The target is a beta-lactamase-inhibitor-like, PepSY-like domain-containing protein from the bacterium Arsenicibacter rosenii, and the chain used here may be only one domain of it. The binder is a nanobody, numbered straight along its chain rather than by an antibody scheme.

Target sequence: MPQFLEQFIEEDEVNNSEVERLNQANTAMLPASIEHLPKETIKFISQKNILADDIYTADEELTIVFYNHGKKHIVDFYPNGEIAFVIKDGNNFKTWDLNEETFYDTLINNVE

Starting nanobody: EVQLVESGGGLVQPGGSLRLSCAASGFTVRTHFMSWVRQAPGKGLEWVSYIFGARGETNYADSVKGRFTISRDNSKNTLYLQMNSLRAEDTASYYCARFTSSPDGFNVWGQGTLVTVSS

Co-folded model of the target and the binder:
């Protein structure tokens, strides 16, 4: 039986699938101060009925990409504990340098 | 101390090429959204290009697309702008910048480097 079918539970399957994508991509060693925030990001956007467009690791960084209202949103988690958040709308962009203390408020206030 | 220092500007003929450099100190270029911005004499600021993210995603203003290339060398903590097929309207002071909307952050600009495209 394919691994995909074993994970097929309606609402929980979608959340489990996104969590599994995060786990497979999460090979970077994020510090304890922020290691929980990628999963919190998936939870946050799921509550808005948004699915991640891409979840990946490159050069030990973990990245979550999602679209909302036609705008590309990017959250990068770095091994040094820095977090970058970017919203792109064509050639217009806003960027934030985040940490554990500013992460939630910034996403709440800026993801419509 | 966070600093950006641009270099590589100068006088060049139309159709020529220049490569600008931006040496960063006090922070890591790889972990930040980095941009080139220019200001023509007597004009406002114009965003030129950015590079961001683990994959080095890039984008360009329509006015320079196909002629300019942004890149970075993370081992040297340096941002570059390769400018080809230069035109008179590319004459400007070029700044590298680290933009942020973070409440606790601040935008960082270099002093700029002047590019003059003239016969």
């Amino acid at each position: 039986m394919p691994q995909f079918l074993e994970q097929f539970i309606e609402e929980d399957e979608v959340n489990n699938s996104e969590v599994e994508r995060l786990n497979q991509a999460n090979t970077a060693m994020l510090p304890a101060s922020i290691e929980h925030l990628p999963k919190e990001t998936i939870k946050f956007i799921s509550q808005k009925n948004i699915l991640a467009d891409d979840i990946y690791t490159a050069d030990e960084e973990l990245t979550i990409v999602f679209y909302n209202h036609g705008k590309k949103h990017i959250v990068d988690f770095y091994p040094n504990g820095e977090i970058a958040f970017v919203i792109k709308d064509g050639n217009n962009f806003k960027t934030w340098d985040l940490n554990e203390e500013t992460f939630y408020d910034t996403l709440i206030n800026n993801v419509e | 101390e966070v600093q950006l220092v641009e270099s590589g500007g100068g006088l060049v003929q139309p159709g020529g090429s220049l490569r600008l450099s931006c040496a960063a100190s006090g922070f890591t270029v790889r972990t930040h959204f980095m941009s080139w911005v220019r200001q023509a004499p007597g004009k406002g600021l114009e965003w030129v290009s950015y590079i961001f993210g683990a994959r080095g995603e890039t984008n360009y203003a329509d006015s320079v697309k196909g002629r300019f290339t942004i890149s970075r060398d993370n081992s040297k903590n340096t941002l570059y702008l390769q400018m080809n097929s230069l035109r008179a309207e590319d004459t400007a002071s070029y700044y590298c910048a680290r933009f942020t909307s973070s409440p606790d952050g601040f935008n960082v600009w270099g002093q700029g480097t002047l590019v003059t495209v003239s016969s």

The site is a set of target strands with adjoining loops, and its surface is mixed. Lys72 and Lys88 bring positive charge, Glu61, Asp76, Glu82 and Asp97 negative charge, and Ile74, Val86, Phe93 and Trp96 greasy or aromatic surface. The starting nanobody meets it with all three CDR loops. Each effect on binding is a computed judgment, drawn from how a structure prediction model rates the interface, and the structures are modelled too; nothing here is measured. Substitutions carry forward only when the prediction puts them ahead of the running best.

The first round changes four neighbors in CDR3: arginine 98 to lysine, phenylalanine 99 to tryptophan, threonine 100 to histidine and serine 101 to arginine. For the binder carrying them, the association with the target is predicted to be strongly disfavored relative to the running best. Before the change, the backbones of Phe99 and Ser101 hydrogen-bond to the target's Thr95, and Thr100 bonds to the backbone of Asp97. The model cannot settle on a placement for the variant, so its new contacts are unreadable. Added bulk along this closely paired stretch may be part of the trouble.

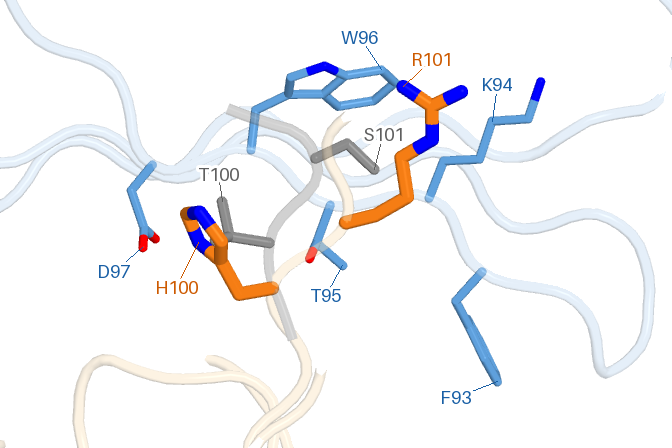
Serine 101 to arginine and threonine 100 to histidine, old side chains in gray and new in orange, near the target's Thr95, Trp96 and Asp97 in blue. Here and below, any dashes link polar atoms that lie close in one sampled model; the text counts only contacts that most of the models share.

Next come threonine 31 to leucine in CDR1, alanine 54 to glycine in CDR2 and phenylalanine 99 to serine in CDR3. The binder with these three substitutions is predicted to underperform the running best by a wide margin. Thr31 hydrogen-bonds to the target's Glu82 and rests on Tyr78, while Ala54 touches Ala58 and Glu61. Leucine cannot make that side-chain hydrogen bond, a plausible cost, but the variant's pose is uncertain and the three changes cannot be separated.

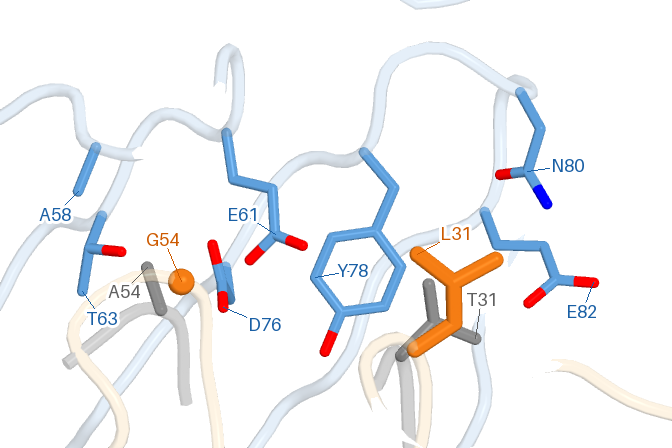
Alanine 54 to glycine and threonine 31 to leucine, near the target's Ala58, Glu61, Tyr78 and Glu82.

This round takes phenylalanine 52 to lysine, glycine 53 to serine and arginine 55 to tyrosine in CDR2, plus serine 102 to phenylalanine in CDR3. Together the mutations are predicted to compromise affinity for the target severely. Phe52 lies against the target's Ile74, Asp76, Ala84 and Val86, and Arg55 pairs with Asp54. A charged lysine probably suits the greasy part of that surface poorly, and tyrosine gives up Arg55's positive charge. No dependable new contacts emerge to test either idea.

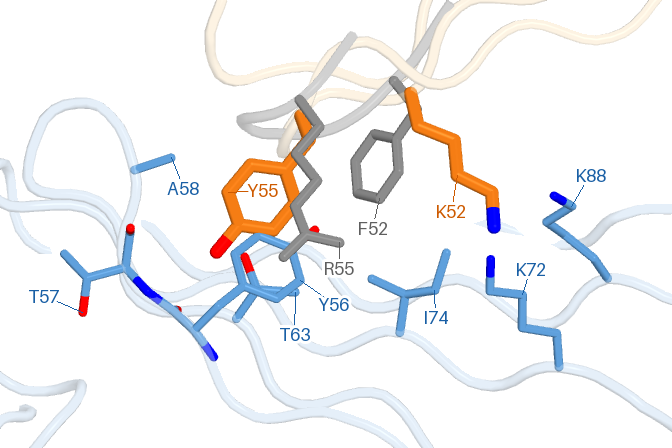
Phenylalanine 52 to lysine and arginine 55 to tyrosine, laid onto the earlier design's pose, near the target's Tyr56, Lys72 and Ile74.

Here arginine 55 becomes glutamate and glutamate 57 becomes isoleucine in CDR2, while phenylalanine 99 becomes glutamate and serine 102 aspartate in CDR3. For the binder carrying this set, the association with the target is predicted to be heavily disfavored relative to the running best. Arg55 starts in a salt bridge with the target's Asp54, and Glu57 in salt bridges with Lys72 and Lys88. The likeliest reason is charge: glutamate 55 would face Asp54 with like charge, and isoleucine 57 leaves two lysines unanswered. The variant's own contacts stay unresolved.

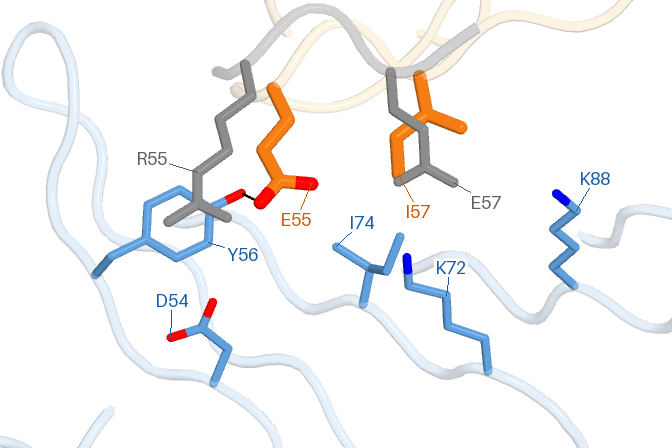
Arginine 55 to glutamate and glutamate 57 to isoleucine, near the target's Asp54, Lys72 and Lys88.

Now phenylalanine 33 changes to leucine in CDR1, alanine 54 to arginine in CDR2 and serine 101 to asparagine in CDR3. The binder with this trio is predicted to underperform the running best by a large amount. Phe33 packs against the target's Val86, Phe93 and Thr95, Ala54 sits by Ala58 and Glu61, and Ser101 pairs with Thr95 through the backbone. Arginine 54 is much larger than alanine and may crowd its spot, though the model offers no firm pose to confirm it.

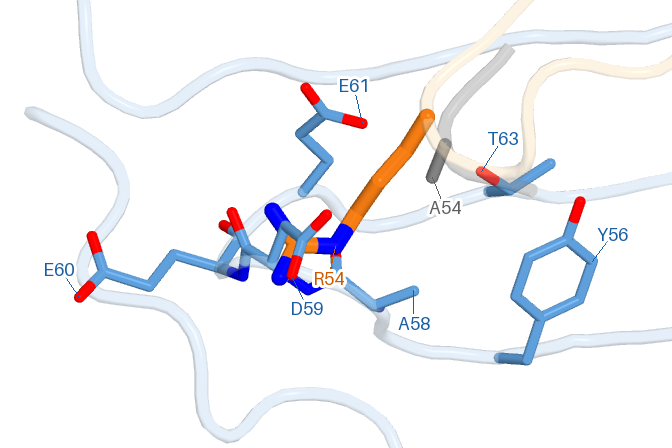
Alanine 54 to arginine, laid onto the earlier design's pose, near the target's Ala58, Glu60 and Glu61.

The next four are arginine 30 to leucine and threonine 31 to valine in CDR1, with phenylalanine 99 to isoleucine and threonine 100 to glutamine in CDR3. The mutations are predicted to compromise affinity for the target. This time the pose is readable. Arg30 loses its salt bridge with Glu61, and valine 31 keeps its packing on Tyr78 but not the hydrogen bond to Glu82. Isoleucine 99 retains the backbone bond to Thr95, and glutamine 100 even adds contact with Asp97. The gains in CDR3 apparently do not repay the polar contacts lost in CDR1.

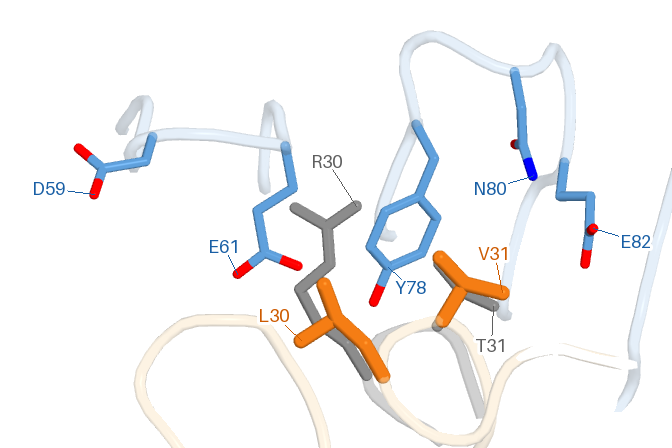
Threonine 31 to valine and arginine 30 to leucine, near the target's Glu61, Tyr78 and Glu82.

Two leucines follow, replacing tyrosine 50 in CDR2 and arginine 98 in CDR3. For the binder carrying them, the association with the target is predicted to be disfavored relative to the running best. Tyr50 hydrogen-bonds to the target's Lys88 and packs on Phe93; Arg98 makes only light contact with Asp97. Leucine 50 can offer neither a side-chain hydrogen bond nor an aromatic ring, which may explain the drop, although the new pose is not trustworthy.

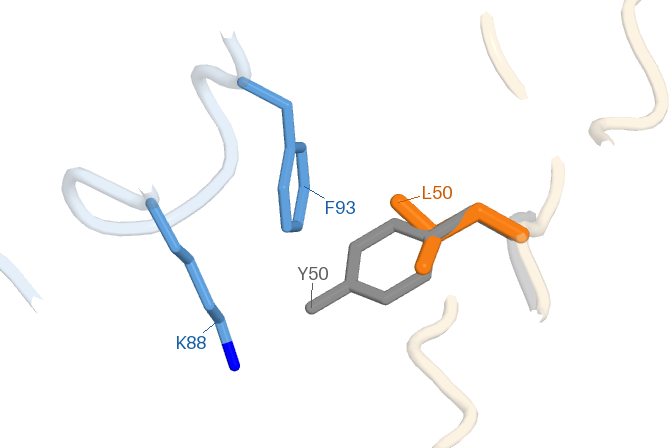
Tyrosine 50 to leucine, near the target's Lys88 and Phe93.

Two aromatic side chains are exchanged next: phenylalanine 33 to methionine in CDR1 and phenylalanine 52 to isoleucine in CDR2. The binder with this pair is predicted to underperform the running best. Phe33 covers the target's Val86, Phe93 and Thr95, and Phe52 covers Ile74, Asp76, Ala84 and Val86. Both replacements stay hydrophobic, so polarity is not an obvious culprit. Without a reliable pose, the contacts do not explain the loss.

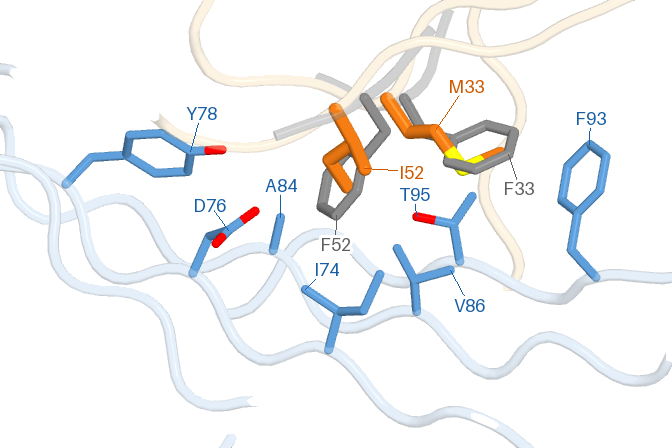
Phenylalanine 52 to isoleucine and phenylalanine 33 to methionine, near the target's Ile74, Val86 and Phe93.

This round combines glutamate 57 to leucine in CDR2 with serine 101 to histidine, phenylalanine 106 to serine and asparagine 107 to threonine in CDR3. The mutations are predicted to spare affinity for the target, leaving it about level, and the running best is not replaced. Leucine 57 gives up both lysine salt bridges for a faint touch on Ile74. Histidine 101 keeps the backbone pairing with Thr95 and adds contact with Lys94. Positions 106 and 107 have no steady target contact in either design. Gains around histidine 101 may offset the lost charge pairing.

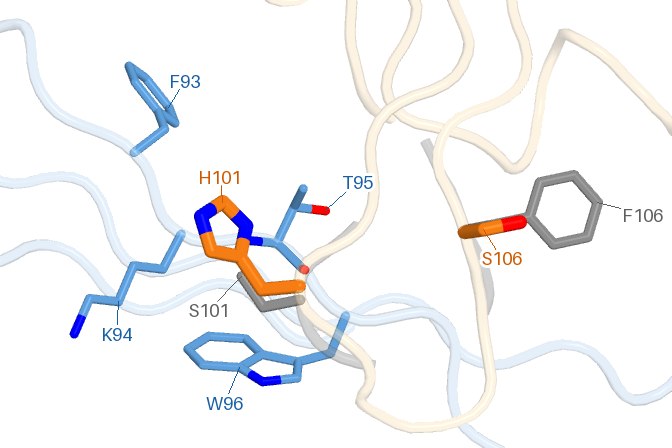
Serine 101 to histidine and phenylalanine 106 to serine, near the target's Lys94, Thr95 and Trp96.

Phenylalanine 33 goes to leucine again, now alongside glycine 53 to valine in CDR2. For the binder carrying both, the association with the target is predicted to be favored over the running best, and both substitutions are kept. Leucine 33 still packs on the target's Val86 and Phe93, though no longer on Thr95. Valine 53 gains packing on Asp76, where glycine barely made contact. Ala54's backbone also picks up a hydrogen bond to Glu61, while Tyr50 loses its bond to Lys88. The extra side chain at 53 may help, but the pair is not separated.

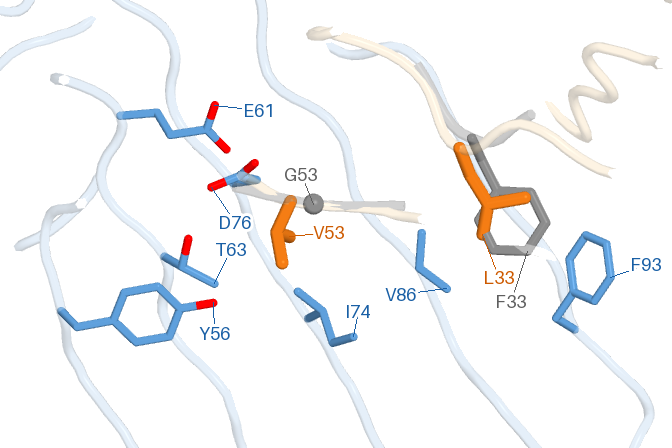
Phenylalanine 33 to leucine and glycine 53 to valine, near the target's Asp76, Val86 and Phe93.

From that design, threonine 31 changes to histidine in CDR1, phenylalanine 52 to isoleucine and asparagine 59 to glutamine in CDR2, and threonine 100 to asparagine in CDR3. The binder with these four is predicted to outbind the running best, and it takes its place. Histidine 31 keeps both the packing on Tyr78 and the hydrogen bond to Glu82. Isoleucine 52 narrows its contact to Ile74, glutamine 59 reaches Asn91, and asparagine 100 bonds to Asp97. New polar contacts plausibly outweigh the lost packing; which substitution matters most stays open.

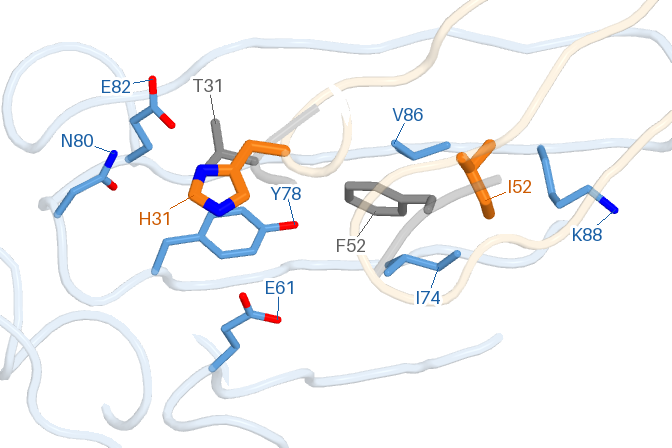
Threonine 31 to histidine and phenylalanine 52 to isoleucine, near the target's Ile74, Tyr78 and Glu82.

Histidine 31 now becomes serine, and phenylalanine 99 becomes isoleucine. The mutations are predicted to compromise affinity for the target badly. His31 has been bonding to the target's Glu82 and packing on Tyr78, while Phe99 packs on Phe93. Serine is still polar but much smaller, so it may cover Tyr78 less well, and isoleucine removes an aromatic ring. The uncertain pose leaves both suggestions untested.

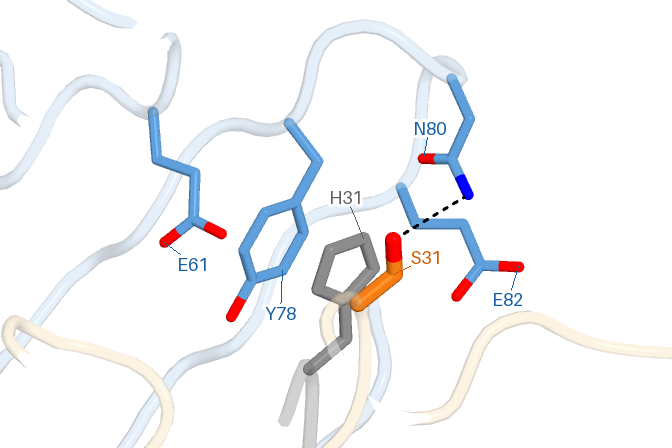
Histidine 31 to serine, near the target's Tyr78 and Glu82.

Four substitutions arrive together: histidine 31 to leucine and leucine 33 to glutamate in CDR1, tyrosine 50 to tryptophan and arginine 55 to isoleucine in CDR2. For the binder carrying them, the association with the target is predicted to be far less favored than for the running best. Leu33 packs on the target's Phe93 and Thr95, Tyr50 on Lys88, Asn91 and Phe93, and Arg55 bonds to Tyr56. A negative charge at 33, against an aromatic ring, is a reasonable suspect. The variant has no clear pose.

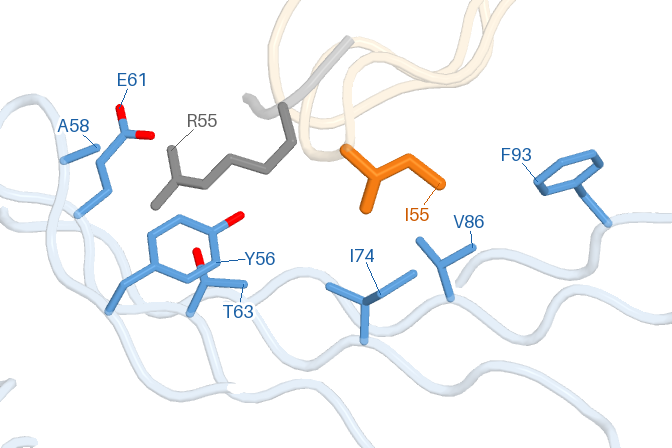
Arginine 55 to isoleucine, near the target's Tyr56, Ile74 and Phe93.

The same region is altered by histidine 32 to phenylalanine and leucine 33 to histidine in CDR1, with arginine 55 to serine in CDR2. The binder with these changes is predicted to underperform the running best by a wide margin. His32 hydrogen-bonds to the target's Asp97, which phenylalanine's side chain cannot do. Histidine 33 is also more polar than the leucine it replaces beside Phe93. Either could contribute, but the new contacts cannot be read.

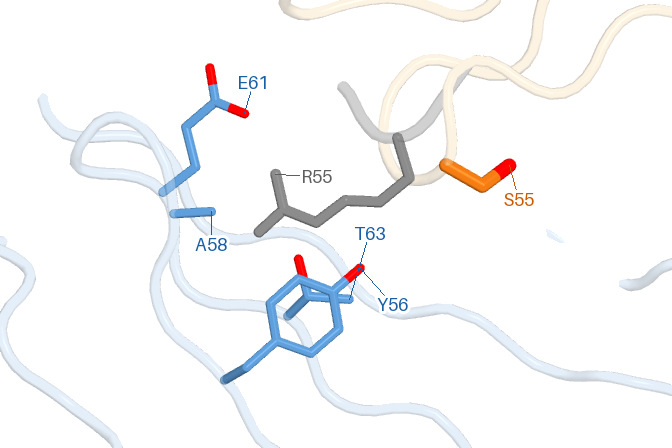
Arginine 55 to serine, near the target's Tyr56, Ala58 and Glu61.

Arginine 30 changes to histidine in CDR1, and arginine 55 to methionine and glutamine 59 to threonine in CDR2. The mutations are predicted to boost affinity for the target, and all three are carried forward. Histidine 30 trades the salt bridge with Glu61 for a backbone hydrogen bond to Tyr78. Methionine 55 leaves Tyr56 and packs on Lys72 and Ile74, and threonine 59 keeps packing on Asn91. Methionine's greasy side chain probably suits Ile74, though the gain belongs to the set.

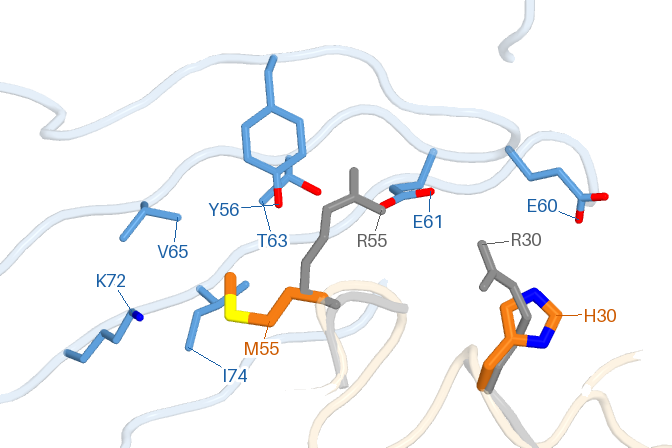
Arginine 55 to methionine and arginine 30 to histidine, near the target's Tyr56, Glu61, Lys72 and Ile74.

Serine 35, at the end of CDR1, becomes histidine, and threonine 59 becomes tyrosine. For the binder carrying both, the association with the target is predicted to be strongly disfavored relative to the running best. Tyrosine 59 moves from Asn91 to Lys88. Around it, Trp47 loses Asn91, and Tyr50 loses its packing on Lys88 and its hydrogen bond to the backbone of Gly90. The larger side chain may displace these neighbors, but histidine 35 could also disturb them.

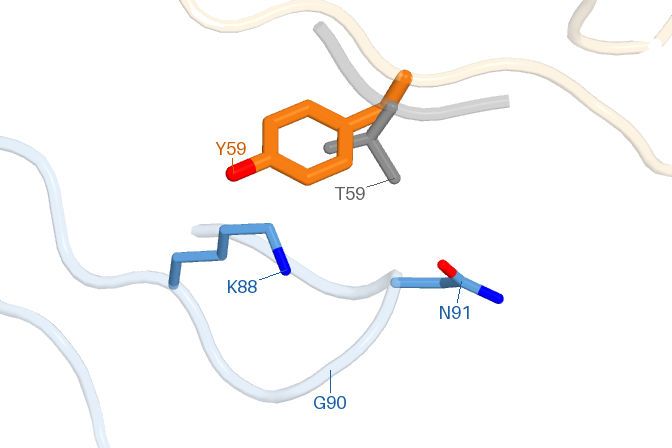
Threonine 59 to tyrosine, near the target's Lys88, Gly90 and Asn91.

Histidine 31 to methionine is now paired with serine 101 to histidine. The binder with this pair is predicted to fall far short of the running best. His31 holds Glu82 and Tyr78 on the target; Ser101 touches Lys94 and Trp96 and hydrogen-bonds to Thr95. Methionine cannot replace the side-chain bond to Glu82, a likely penalty. Histidine 101 was tolerated in an earlier combination, so it is not clearly at fault, and the pose is too doubtful to tell.

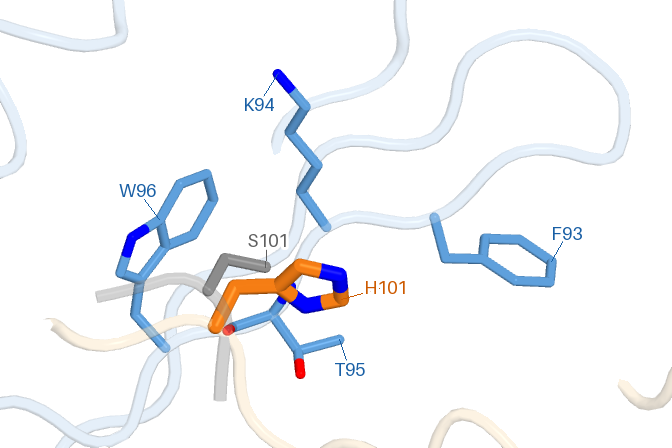
Serine 101 to histidine, near the target's Lys94, Thr95 and Trp96.

Another four follow: histidine 31 to tyrosine, leucine 33 to glutamine, glutamate 57 to glutamine and asparagine 100 to threonine. The mutations are predicted to compromise affinity for the target greatly. Glu57 has been in salt bridges with the target's Lys72 and Lys88, and Leu33 packs on Phe93 and Thr95. Glutamine has no charge to offer the lysines and is more polar than leucine beside Phe93. Those are inferences only, since the model gives no settled arrangement.

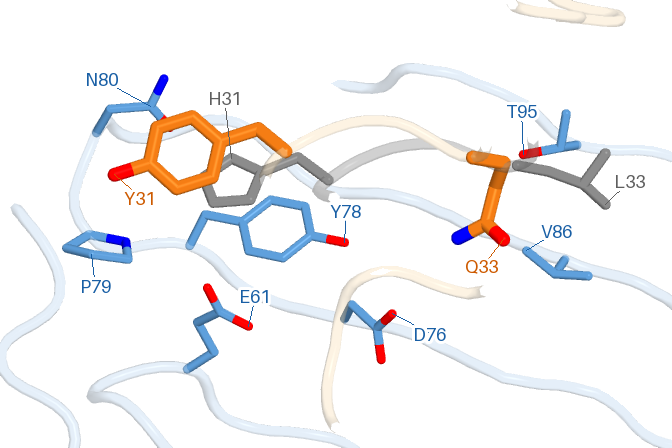
Histidine 31 to tyrosine and leucine 33 to glutamine, near the target's Tyr78, Val86 and Thr95.

In CDR2, glutamate 57 changes to lysine and threonine 59 to isoleucine. For the binder carrying both, the association with the target is predicted to be much less favored than for the running best, which therefore stands. Lysine 57 would set positive charge against the target's Lys72 and Lys88, a probable source of repulsion. Isoleucine 59 also drops a polar group beside Asn91. No confident contacts are available to weigh the two.

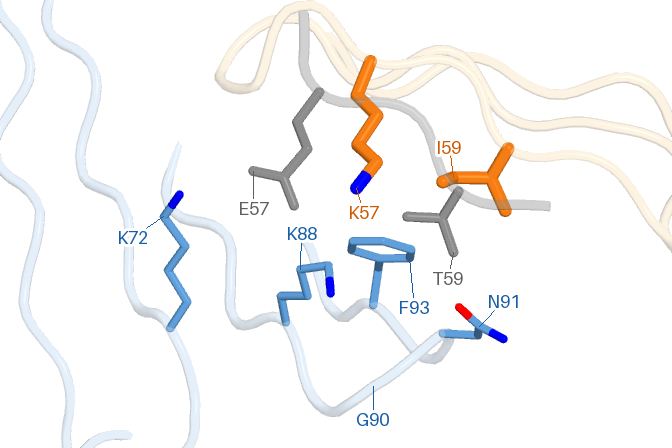
Glutamate 57 to lysine and threonine 59 to isoleucine, near the target's Lys72, Lys88 and Asn91.

The overall best is the design that gained histidine 30, methionine 55 and threonine 59, on top of histidine 31, leucine 33, isoleucine 52, valine 53 and asparagine 100. It is predicted to bind far better than the starting nanobody, with a confidently modelled interface.

Final nanobody: EVQLVESGGGLVQPGGSLRLSCAASGFTVHHHLMSWVRQAPGKGLEWVSYIIVAMGETTYADSVKGRFTISRDNSKNTLYLQMNSLRAEDTASYYCARFNSSPDGFNVWGQGTLVTVSS

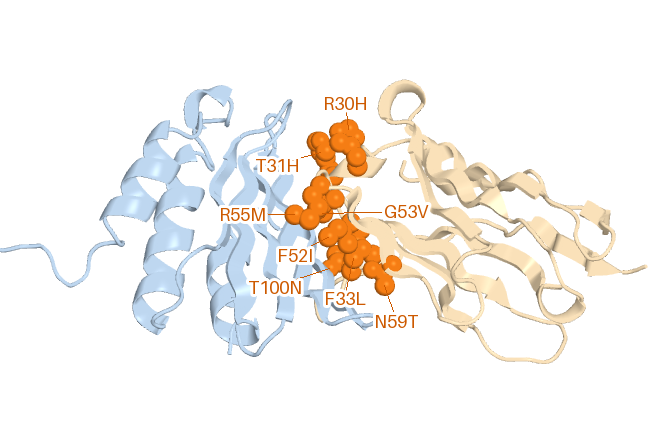
The whole final complex, target in pale blue and binder in pale orange, with the side chains that differ from the start as orange spheres.

What the predictions favor on this target is a binder that matches each patch in kind. In CDR1, position 31 wants a side chain that packs on Tyr78 and hydrogen-bonds to Glu82; histidine does both, while serine, leucine, methionine and tyrosine all appear in sets that lose to it. Position 33 favors leucine against Phe93 and Thr95, and glutamate, histidine and glutamine there all fall in losing sets. Histidine 32 offers a useful polar contact with Asp97.

In CDR2, glutamate 57 answers Lys72 and Lys88. Leucine there was once level in company, but isoleucine, glutamine and lysine all came with large losses. Valine 53 packs on Asp76, and methionine 55 on Lys72 and Ile74, though being greasy is not enough at 55, since isoleucine sits in a losing set. Position 59 favors a modest polar side chain near Asn91, and tyrosine 50 is best left alone.

In CDR3, phenylalanine 99 packs on Phe93, and no set that replaces it wins. Serine 101 keeps the backbone pairing with Thr95; histidine gives mixed results there. The things to avoid are positive charge facing the two lysines, charge against Phe93, and bulk at 54 or 59. Because substitutions always came in groups, each of these preferences is a lead rather than an isolated effect.